Scientist: The target is a DUF2691 family protein from Priestia.

Target sequence: MGLDEREGLRMRRGITFEIPNAYGNYLLDILEPLSALELFWSIEEQEIYTVQGDSLSDTLLFPNNTTIENKPFWKALEENEYYIIFSDLKAYSTSSIGMVNTYSDFLQSNCQMVLLIADCTIVTIYCKNPHLLEALYNQVVAKAFNNIEFITNENDTRAHLSN

Starting binder: MISEEFESSVAKNTISLIESKGQEELWEKLMEKLKGAEDEDEEKAIVFAFAIENWEKLKKLAKQ

This is the structural model for those sequences.
Amino acid sequence: MGLDEREGLRMRRGITFEIPNAYGNYLLDILEPLSALELFWSIEEQEIYTVQGDSLSDTLLFPNNTTIENKPFWKALEENEYYIIFSDLKAYSTSSIGMVNTYSDFLQSNCQMVLLIADCTIVTIYCKNPHLLEALYNQVVAKAFNNIEFITNENDTRAHLSN
Amino acid sequence: MISEEFESSVAKNTISLIESKGQEELWEKLMEKLKGAEDEDEEKAIVFAFAIENWEKLKKLAKQ
Repeated sequence: MGLDEREGLRMRRGITFEIPNAYGNYLLDILEPLSALELFWSIEEQEIYTVQGDSLSDTLLFPNNTTIENKPFWKALEENEYYIIFSDLKAYSTSSIGMVNTYSDFLQSNCQMVLLIADCTIVTIYCKNPHLLEALYNQVVAKAFNNIEFITNENDTRAHLSN
Repeated sequence: MISEEFESSVAKNTISLIESKGQEELWEKLMEKLKGAEDEDEEKAIVFAFAIENWEKLKKLAKQ
């Protein structure tokens, strides 16, 4: 990777793409590159319903949690099929979970990733570590999700890192 | 950057995992990447990048 490519990665804030409007394991598919890491998860908004048998249930994927430990988080993603309508997830490098509202807040915090899903299909990920962002990008490409684009300092118009 | 503590933690865990499981190929590959490192911060960054690039193998190794 040349110097020009490394500087381009520093300007990158995240990625946007589309998942299928369908039952599946898309959070696992997206986040799997983080599965070897120890992270602390905040579930700030959620309309993610589990699939039981062949039908959608009224049970949320994370039913009683605003924060969740790393092992139970991955267990939930690995053991369930679900339908995602709306999601606001954040991953932190320490258990000190604070409020992250703007991109400036994100940069100054121990939050390493923000994952937003809206309208069942539209995924937005902010990630400040460039190696992790590249891994997430490569994962999303490998899974053949649609309309994959980088969020950059130049094209980002989002005021709040929330839905 | 607040991510320095995160990179350090991931780097330490990665070394510990590869060393404890005795995965010779990953260890040799990592050591080769570290040959050019000039200080501890660069070493941590290299190990972090290695962990992310090889996440699938590390996940599999952790399950052994």

Colleague: All the structures and effects on binding here are computed, not measured in experiments.

Scientist: What does Ile2Thr + Ser3Ala do to the binder?

Colleague: It ranks worse, so we keep the starting sequence. Ile2 lies against the target's Ser109 and Asn110, and Ser3 grazes its Gln112. Neither smaller replacement holds a contact, which may loosen the binder's N-terminus.

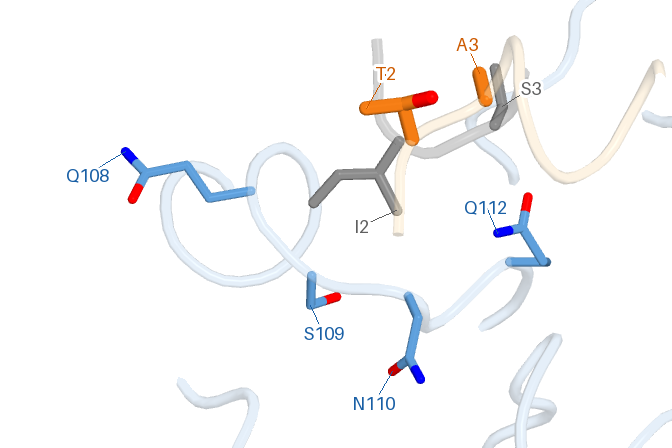
Ile2Thr + Ser3Ala near target Ser109, Asn110 and Gln112, with old side chains gray, new ones orange and target residues blue. These views use one predicted model apiece and draw its polar contacts as dashes; some don't hold up in repeat predictions, and the text doesn't count them.

Scientist: And Ile2Asn + Ile52Leu?

Colleague: Predicted binding is much stronger, and this becomes the parent sequence. In helix 3, Leu52 keeps isoleucine's contacts with target Leu37 and Leu132 and adds His131 and Ala135. Asn2 only brushes target Gln112, while the binder's Met1 settles against target Thr94. Either substitution could be responsible.

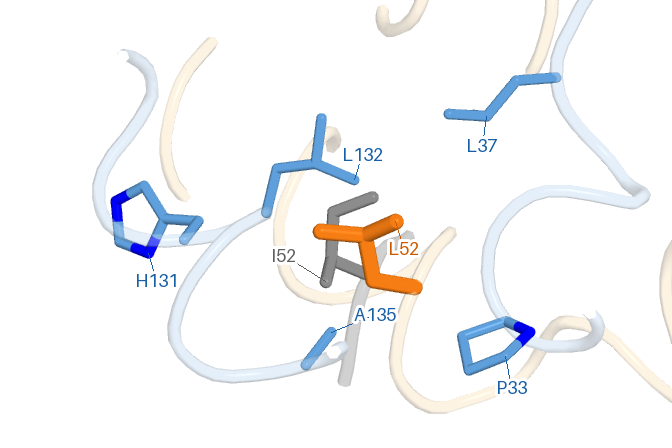
Ile52Leu among target Leu37, His131, Leu132 and Ala135.

Scientist: What about Phe6Met, in helix 1?

Colleague: That is a far poorer predicted binder. Phe6 rests against the target's Leu39, Ser93 and Gln112. Methionine keeps Gln112 and reaches Asn129 but loses the others, and the binder's Leu52 leaves target Leu37. A flexible chain probably fills this site less well than a flat ring.

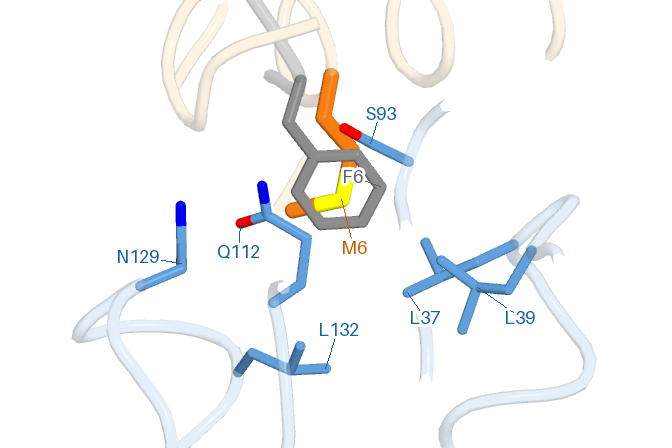
Phe6Met with target Leu39, Ser93, Gln112 and Asn129.

Scientist: How does Ala49Pro + Lys59Met fare?

Colleague: It ranks far worse, and no reliable bound arrangement emerges. In the parent sequence, Ala49 skims target His131 and Lys59 forms a salt bridge with target Glu78. Proline could disrupt helix 3, and methionine cannot form that bridge.

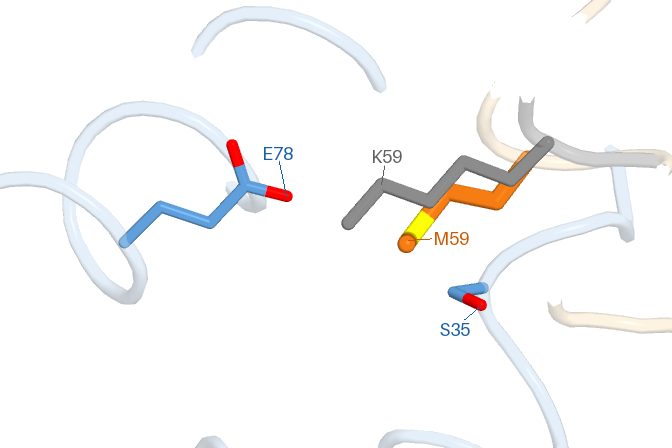
Lys59Met near target Ser35 and Glu78.

Scientist: And Ala49Ile + Lys59Arg at the same positions?

Colleague: This pair is predicted to boost binding, and both carry forward. Ile49 makes fuller contact with target His131. Arg59 preserves the Glu78 salt bridge and also lies along the target's Ser35 and Trp74. Both cover more surface, so either may help.

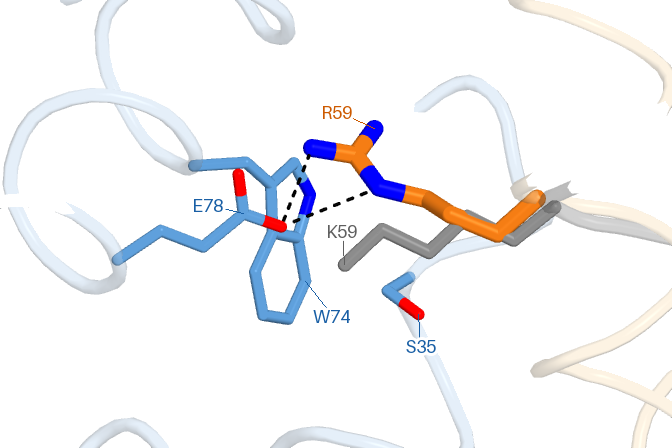
Lys59Arg beside target Ser35, Trp74 and Glu78.

Scientist: What comes of Ser8Ala + Trp55Arg + Glu56Lys?

Colleague: It ranks better and becomes the parent sequence. Arg55 keeps tryptophan's contacts with target Glu32 and Pro33 and adds a salt bridge to Glu32. Lys56 puts another positive charge near that glutamate, while position 8 stays off the target. Charge matching is a plausible reason, but the binder's Met1 and Ser3 also gain hydrogen bonds to the target's backbone.

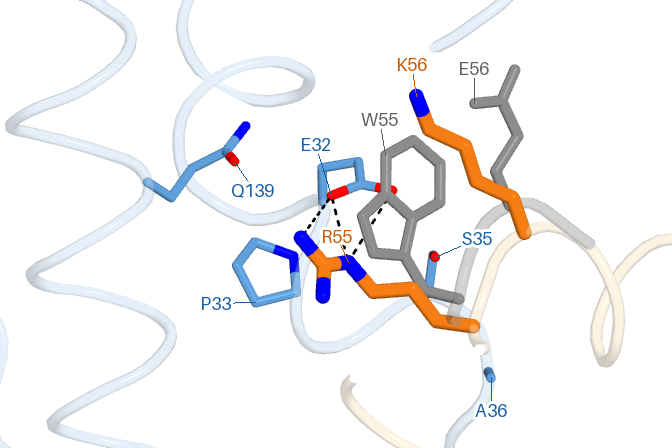
Trp55Arg + Glu56Lys near target Glu32 and Pro33.

Scientist: What does Phe6Tyr do?

Colleague: Predicted binding is much weaker. The ring still meets target Leu39, Ser93 and Gln112, and the binder's Ser3 trades its hydrogen bond to target Lys128 for one to Asn129. These contacts hardly explain such a drop, though the added hydroxyl may be costly to bury.

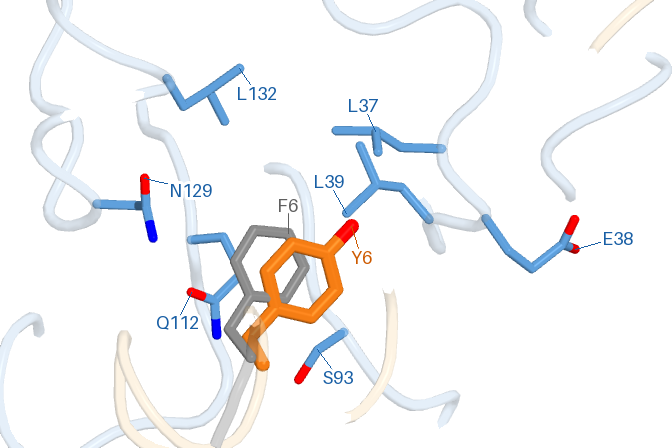
Phe6Tyr amid target Leu39, Ser93 and Gln112.

Scientist: And Ser9Leu?

Colleague: It is a better predicted binder, so Leu9 joins the parent sequence. Serine has no lasting contact, and leucine only just reaches target Ser93. That explains little, although leucine's greater preference for helices might steady helix 1.

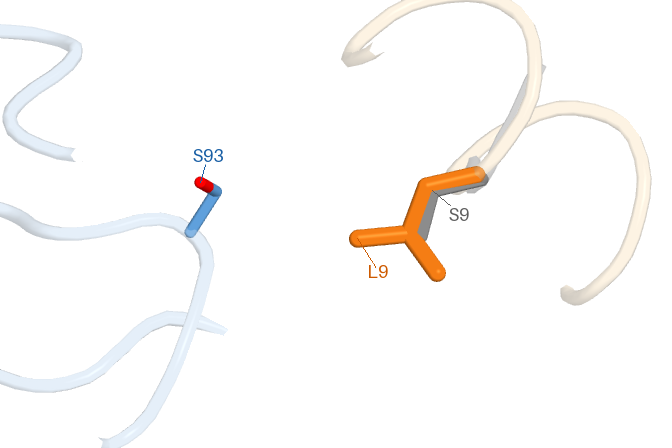
Ser9Leu near target Ser93.

Scientist: How about Glu7Pro + Ala45His?

Colleague: The pair is predicted to diminish binding. Pro7 loses glutamate's hydrogen bond to target Asn129, and His45 loses alanine's faint contact with target His131. The binder's Met1 also gives up backbone hydrogen bonds to target Ser109, Asn110 and Gln112, perhaps because proline distorts helix 1.

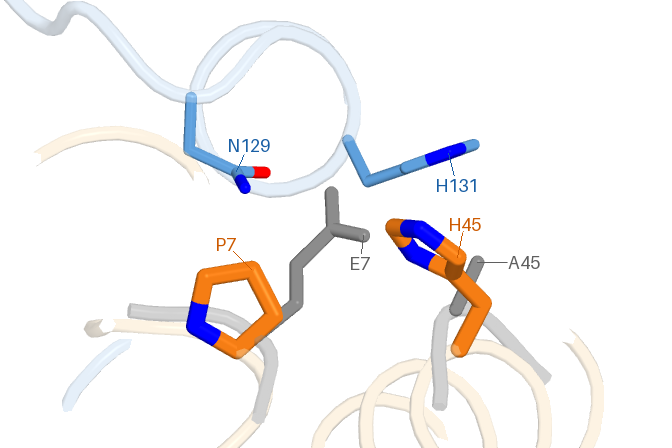
Glu7Pro + Ala45His near target Asn129 and His131.

Scientist: What happens with Phe6Thr + Leu9Ala?

Colleague: It ranks far worse. Thr6 hydrogen-bonds to target Gln112 but no longer reaches Leu39 or Ser93. Ala9 and the binder's Met1 lose Ser93 too. A polar bond apparently cannot make up for shrinking both side chains.

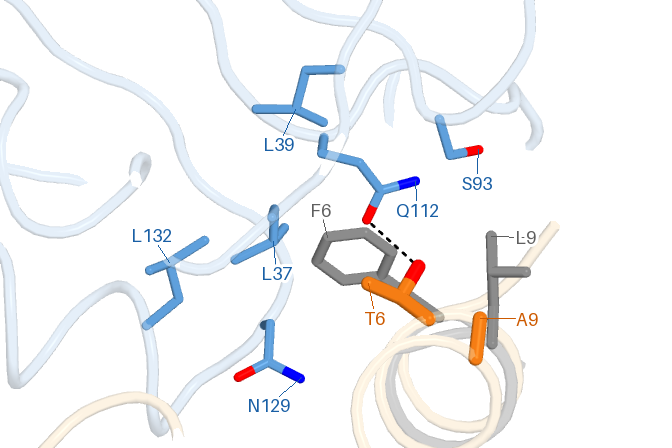
Phe6Thr + Leu9Ala with target Leu39, Ser93 and Gln112.

Scientist: And Arg59Tyr?

Colleague: Predicted binding is about the same, so Arg59 stays. Tyrosine still covers target Ser35 and Trp74, and replaces the Glu78 salt bridge with a hydrogen bond, while the binder's Lys63 now pairs with Glu78. Position 59 seems able to do without a charge, at least with that lysine nearby.

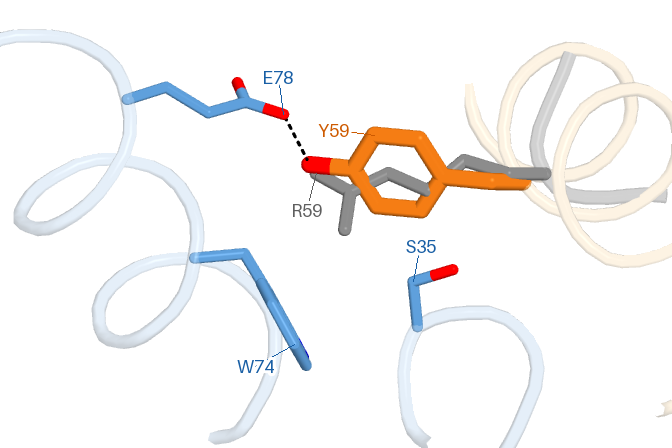
Arg59Tyr beside target Ser35, Trp74 and Glu78.

Scientist: What about Val10Thr + Leu52Phe + Arg59Glu?

Colleague: This is expected to be a much weaker binder. Thr10 largely loses valine's hold on target Leu37, while Phe52 keeps leucine's partners and adds Ala135. Glu59 hydrogen-bonds to target Ser35 but loses Trp74 and Glu78. Repulsion from Glu78 is plausible, though no substitution is isolated.

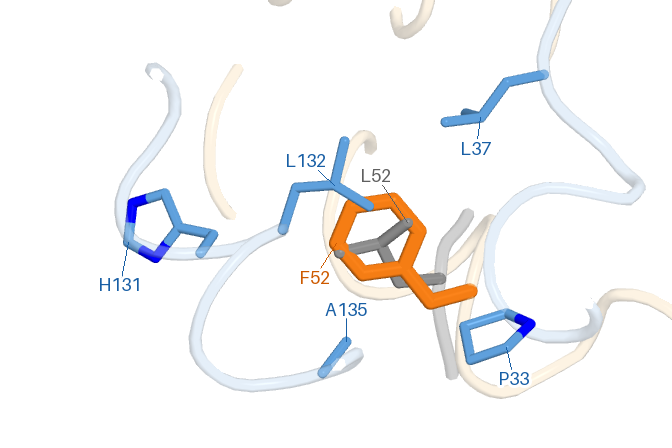
Leu52Phe among target Leu37, His131, Leu132 and Ala135.

Scientist: How does Ser3Tyr + Val10Trp + Lys56Arg compare?

Colleague: It ranks far worse. Tyr3 spreads over target Lys128, Asn129 and Pro130 but loses serine's hydrogen bond to the Lys128 backbone. Trp10 extends beyond target Leu37 to Glu38, and Arg56 forms a salt bridge with target Glu32. Meanwhile, the binder's Phe48 and Leu52 lose target Leu132 and Leu37, respectively, so the bulky rings may be prying helix 3 away.

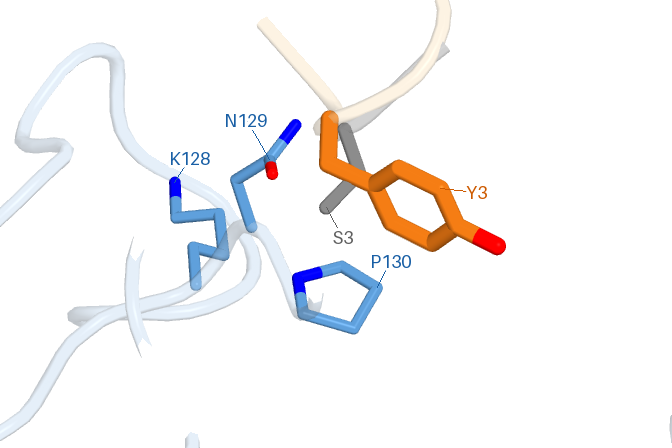
Ser3Tyr beside target Lys128, Asn129 and Pro130.

Scientist: And Glu7Lys + Arg55Trp?

Colleague: Predicted binding is much weaker, and the binder cannot be placed with any certainty. The pair removes the glutamate that bonds to target Asn129 and the arginine that pairs with target Glu32. Earlier designs accommodate Trp55, which casts some suspicion on Lys7.

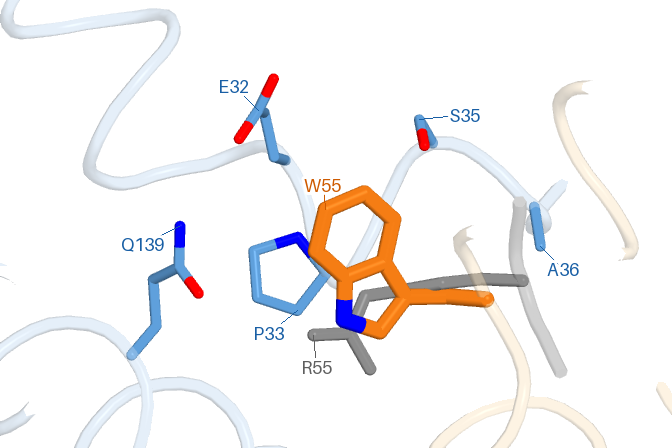
Arg55Trp near target Glu32 and Pro33.

Scientist: What does Phe6His + Arg59Asp give?

Colleague: A far poorer predicted binder, again without a dependable bound structure. Histidine brings a smaller, polar ring to the site by target Leu39, and aspartate puts a negative charge where arginine pairs with target Glu78. Either could be damaging.

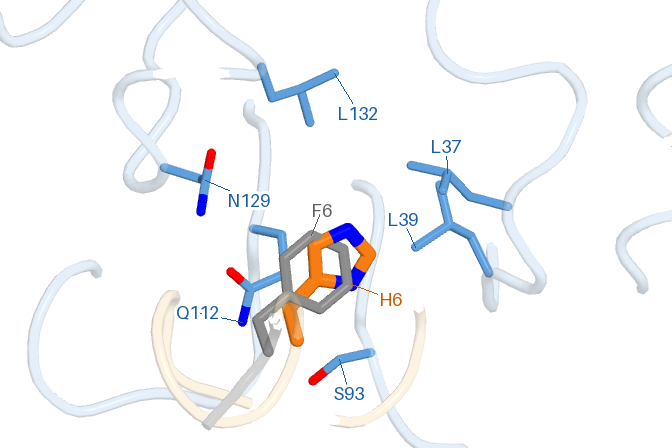
Phe6His laid onto the earlier design's pose, with target Leu39, Ser93 and Gln112.

Scientist: What about Leu52Ile?

Colleague: It ranks about the same, and Leu52 stays. Isoleucine keeps target Leu132 but loses Leu37 and His131, apparently at little cost. That cautions against crediting leucine alone for the gain from Ile2Asn + Ile52Leu.

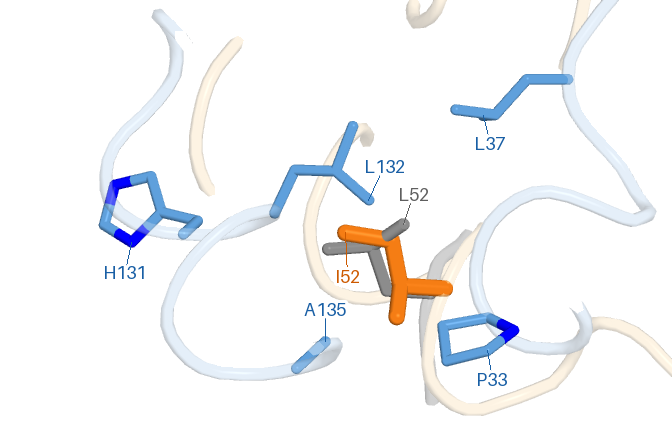
Leu52Ile among target Leu37, His131 and Leu132.

Scientist: And Ser3Glu + Ile49Val + Arg55Asn?

Colleague: It is expected to be a weaker binder. Glu3 touches target Lys128 without serine's hydrogen bond, while Val49 still meets target His131. Asn55 bonds to target Ser35 but leaves Glu32 and Pro33. The binder's Lys56 takes over the Glu32 salt bridge, seemingly without making up for the losses.

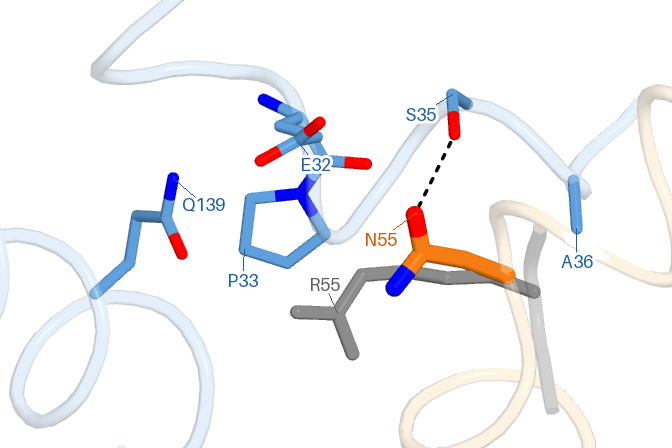
Arg55Asn near target Glu32, Pro33 and Ser35.

Scientist: How does Glu7Arg + Phe48Leu fare?

Colleague: It ranks far worse. Arg7 loses the hydrogen bond to target Asn129. Phe48 spans the target's Asn129, His131 and Leu132, whereas leucine reaches only His131. Both substitutions thus reduce contact with the same stretch, and the binder's Met1 loses backbone hydrogen bonds too.

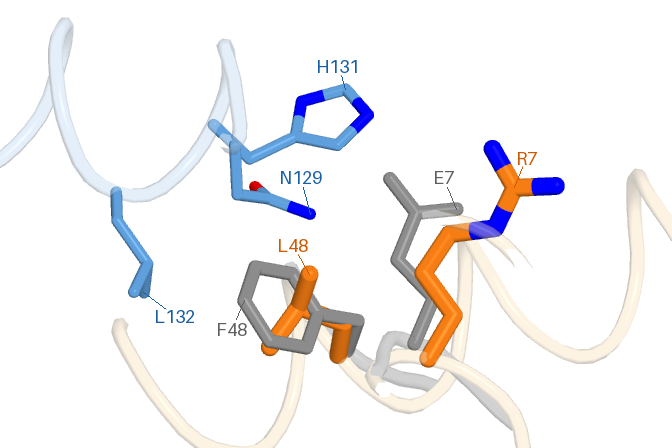
Glu7Arg + Phe48Leu with target Asn129, His131 and Leu132.

Scientist: Which design comes out best overall?

Colleague: The parent sequence carrying Ile2Asn + Ser8Ala + Ser9Leu + Ala49Ile + Ile52Leu + Trp55Arg + Glu56Lys + Lys59Arg. Its predicted binding is far stronger than the starting binder's, and its interface is modelled with confidence.

Final binder: MNSEEFEALVAKNTISLIESKGQEELWEKLMEKLKGAEDEDEEKAIVFIFALENRKKLRKLAKQ

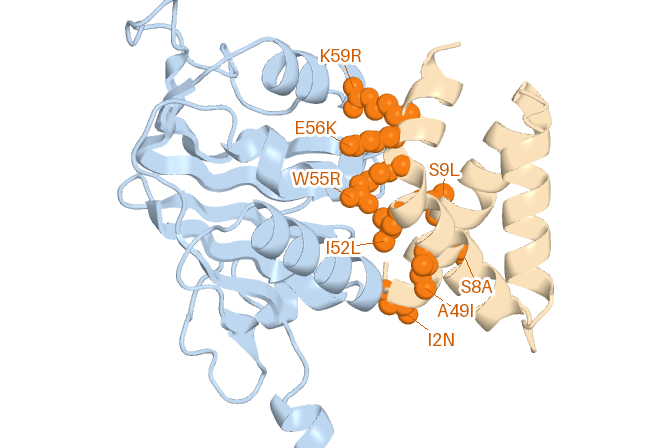
The whole final complex, with the target pale blue, the binder pale orange and side chains that differ from the start as orange spheres.

Scientist: So what does this target want from a binder?

Colleague: The predictions favor a hydrophobic center with polar contacts around it. Phe6, against target Leu39, Ser93 and Gln112, is the clearest preference, since even methionine or tyrosine ranks far worse. Val10, Phe48, Ile49 and leucine or isoleucine at 52 cover the target's Leu37, His131 and Leu132. Leu9 is favored at the edge.

Near the N-terminus, the best design makes hydrogen bonds through the Met1 backbone, from Ser3 to the target's Lys128 backbone, and from Glu7 to target Asn129. In helix 3, the predictions favor Arg55 facing target Glu32, and arginine or tyrosine at 59 reaching target Trp74 and Glu78.

They argue against helical prolines, acidic residues at 59, basic residues at 7, bulky rings at 3 and 10, and a smaller side chain at 48, though those lessons all come from combined substitutions.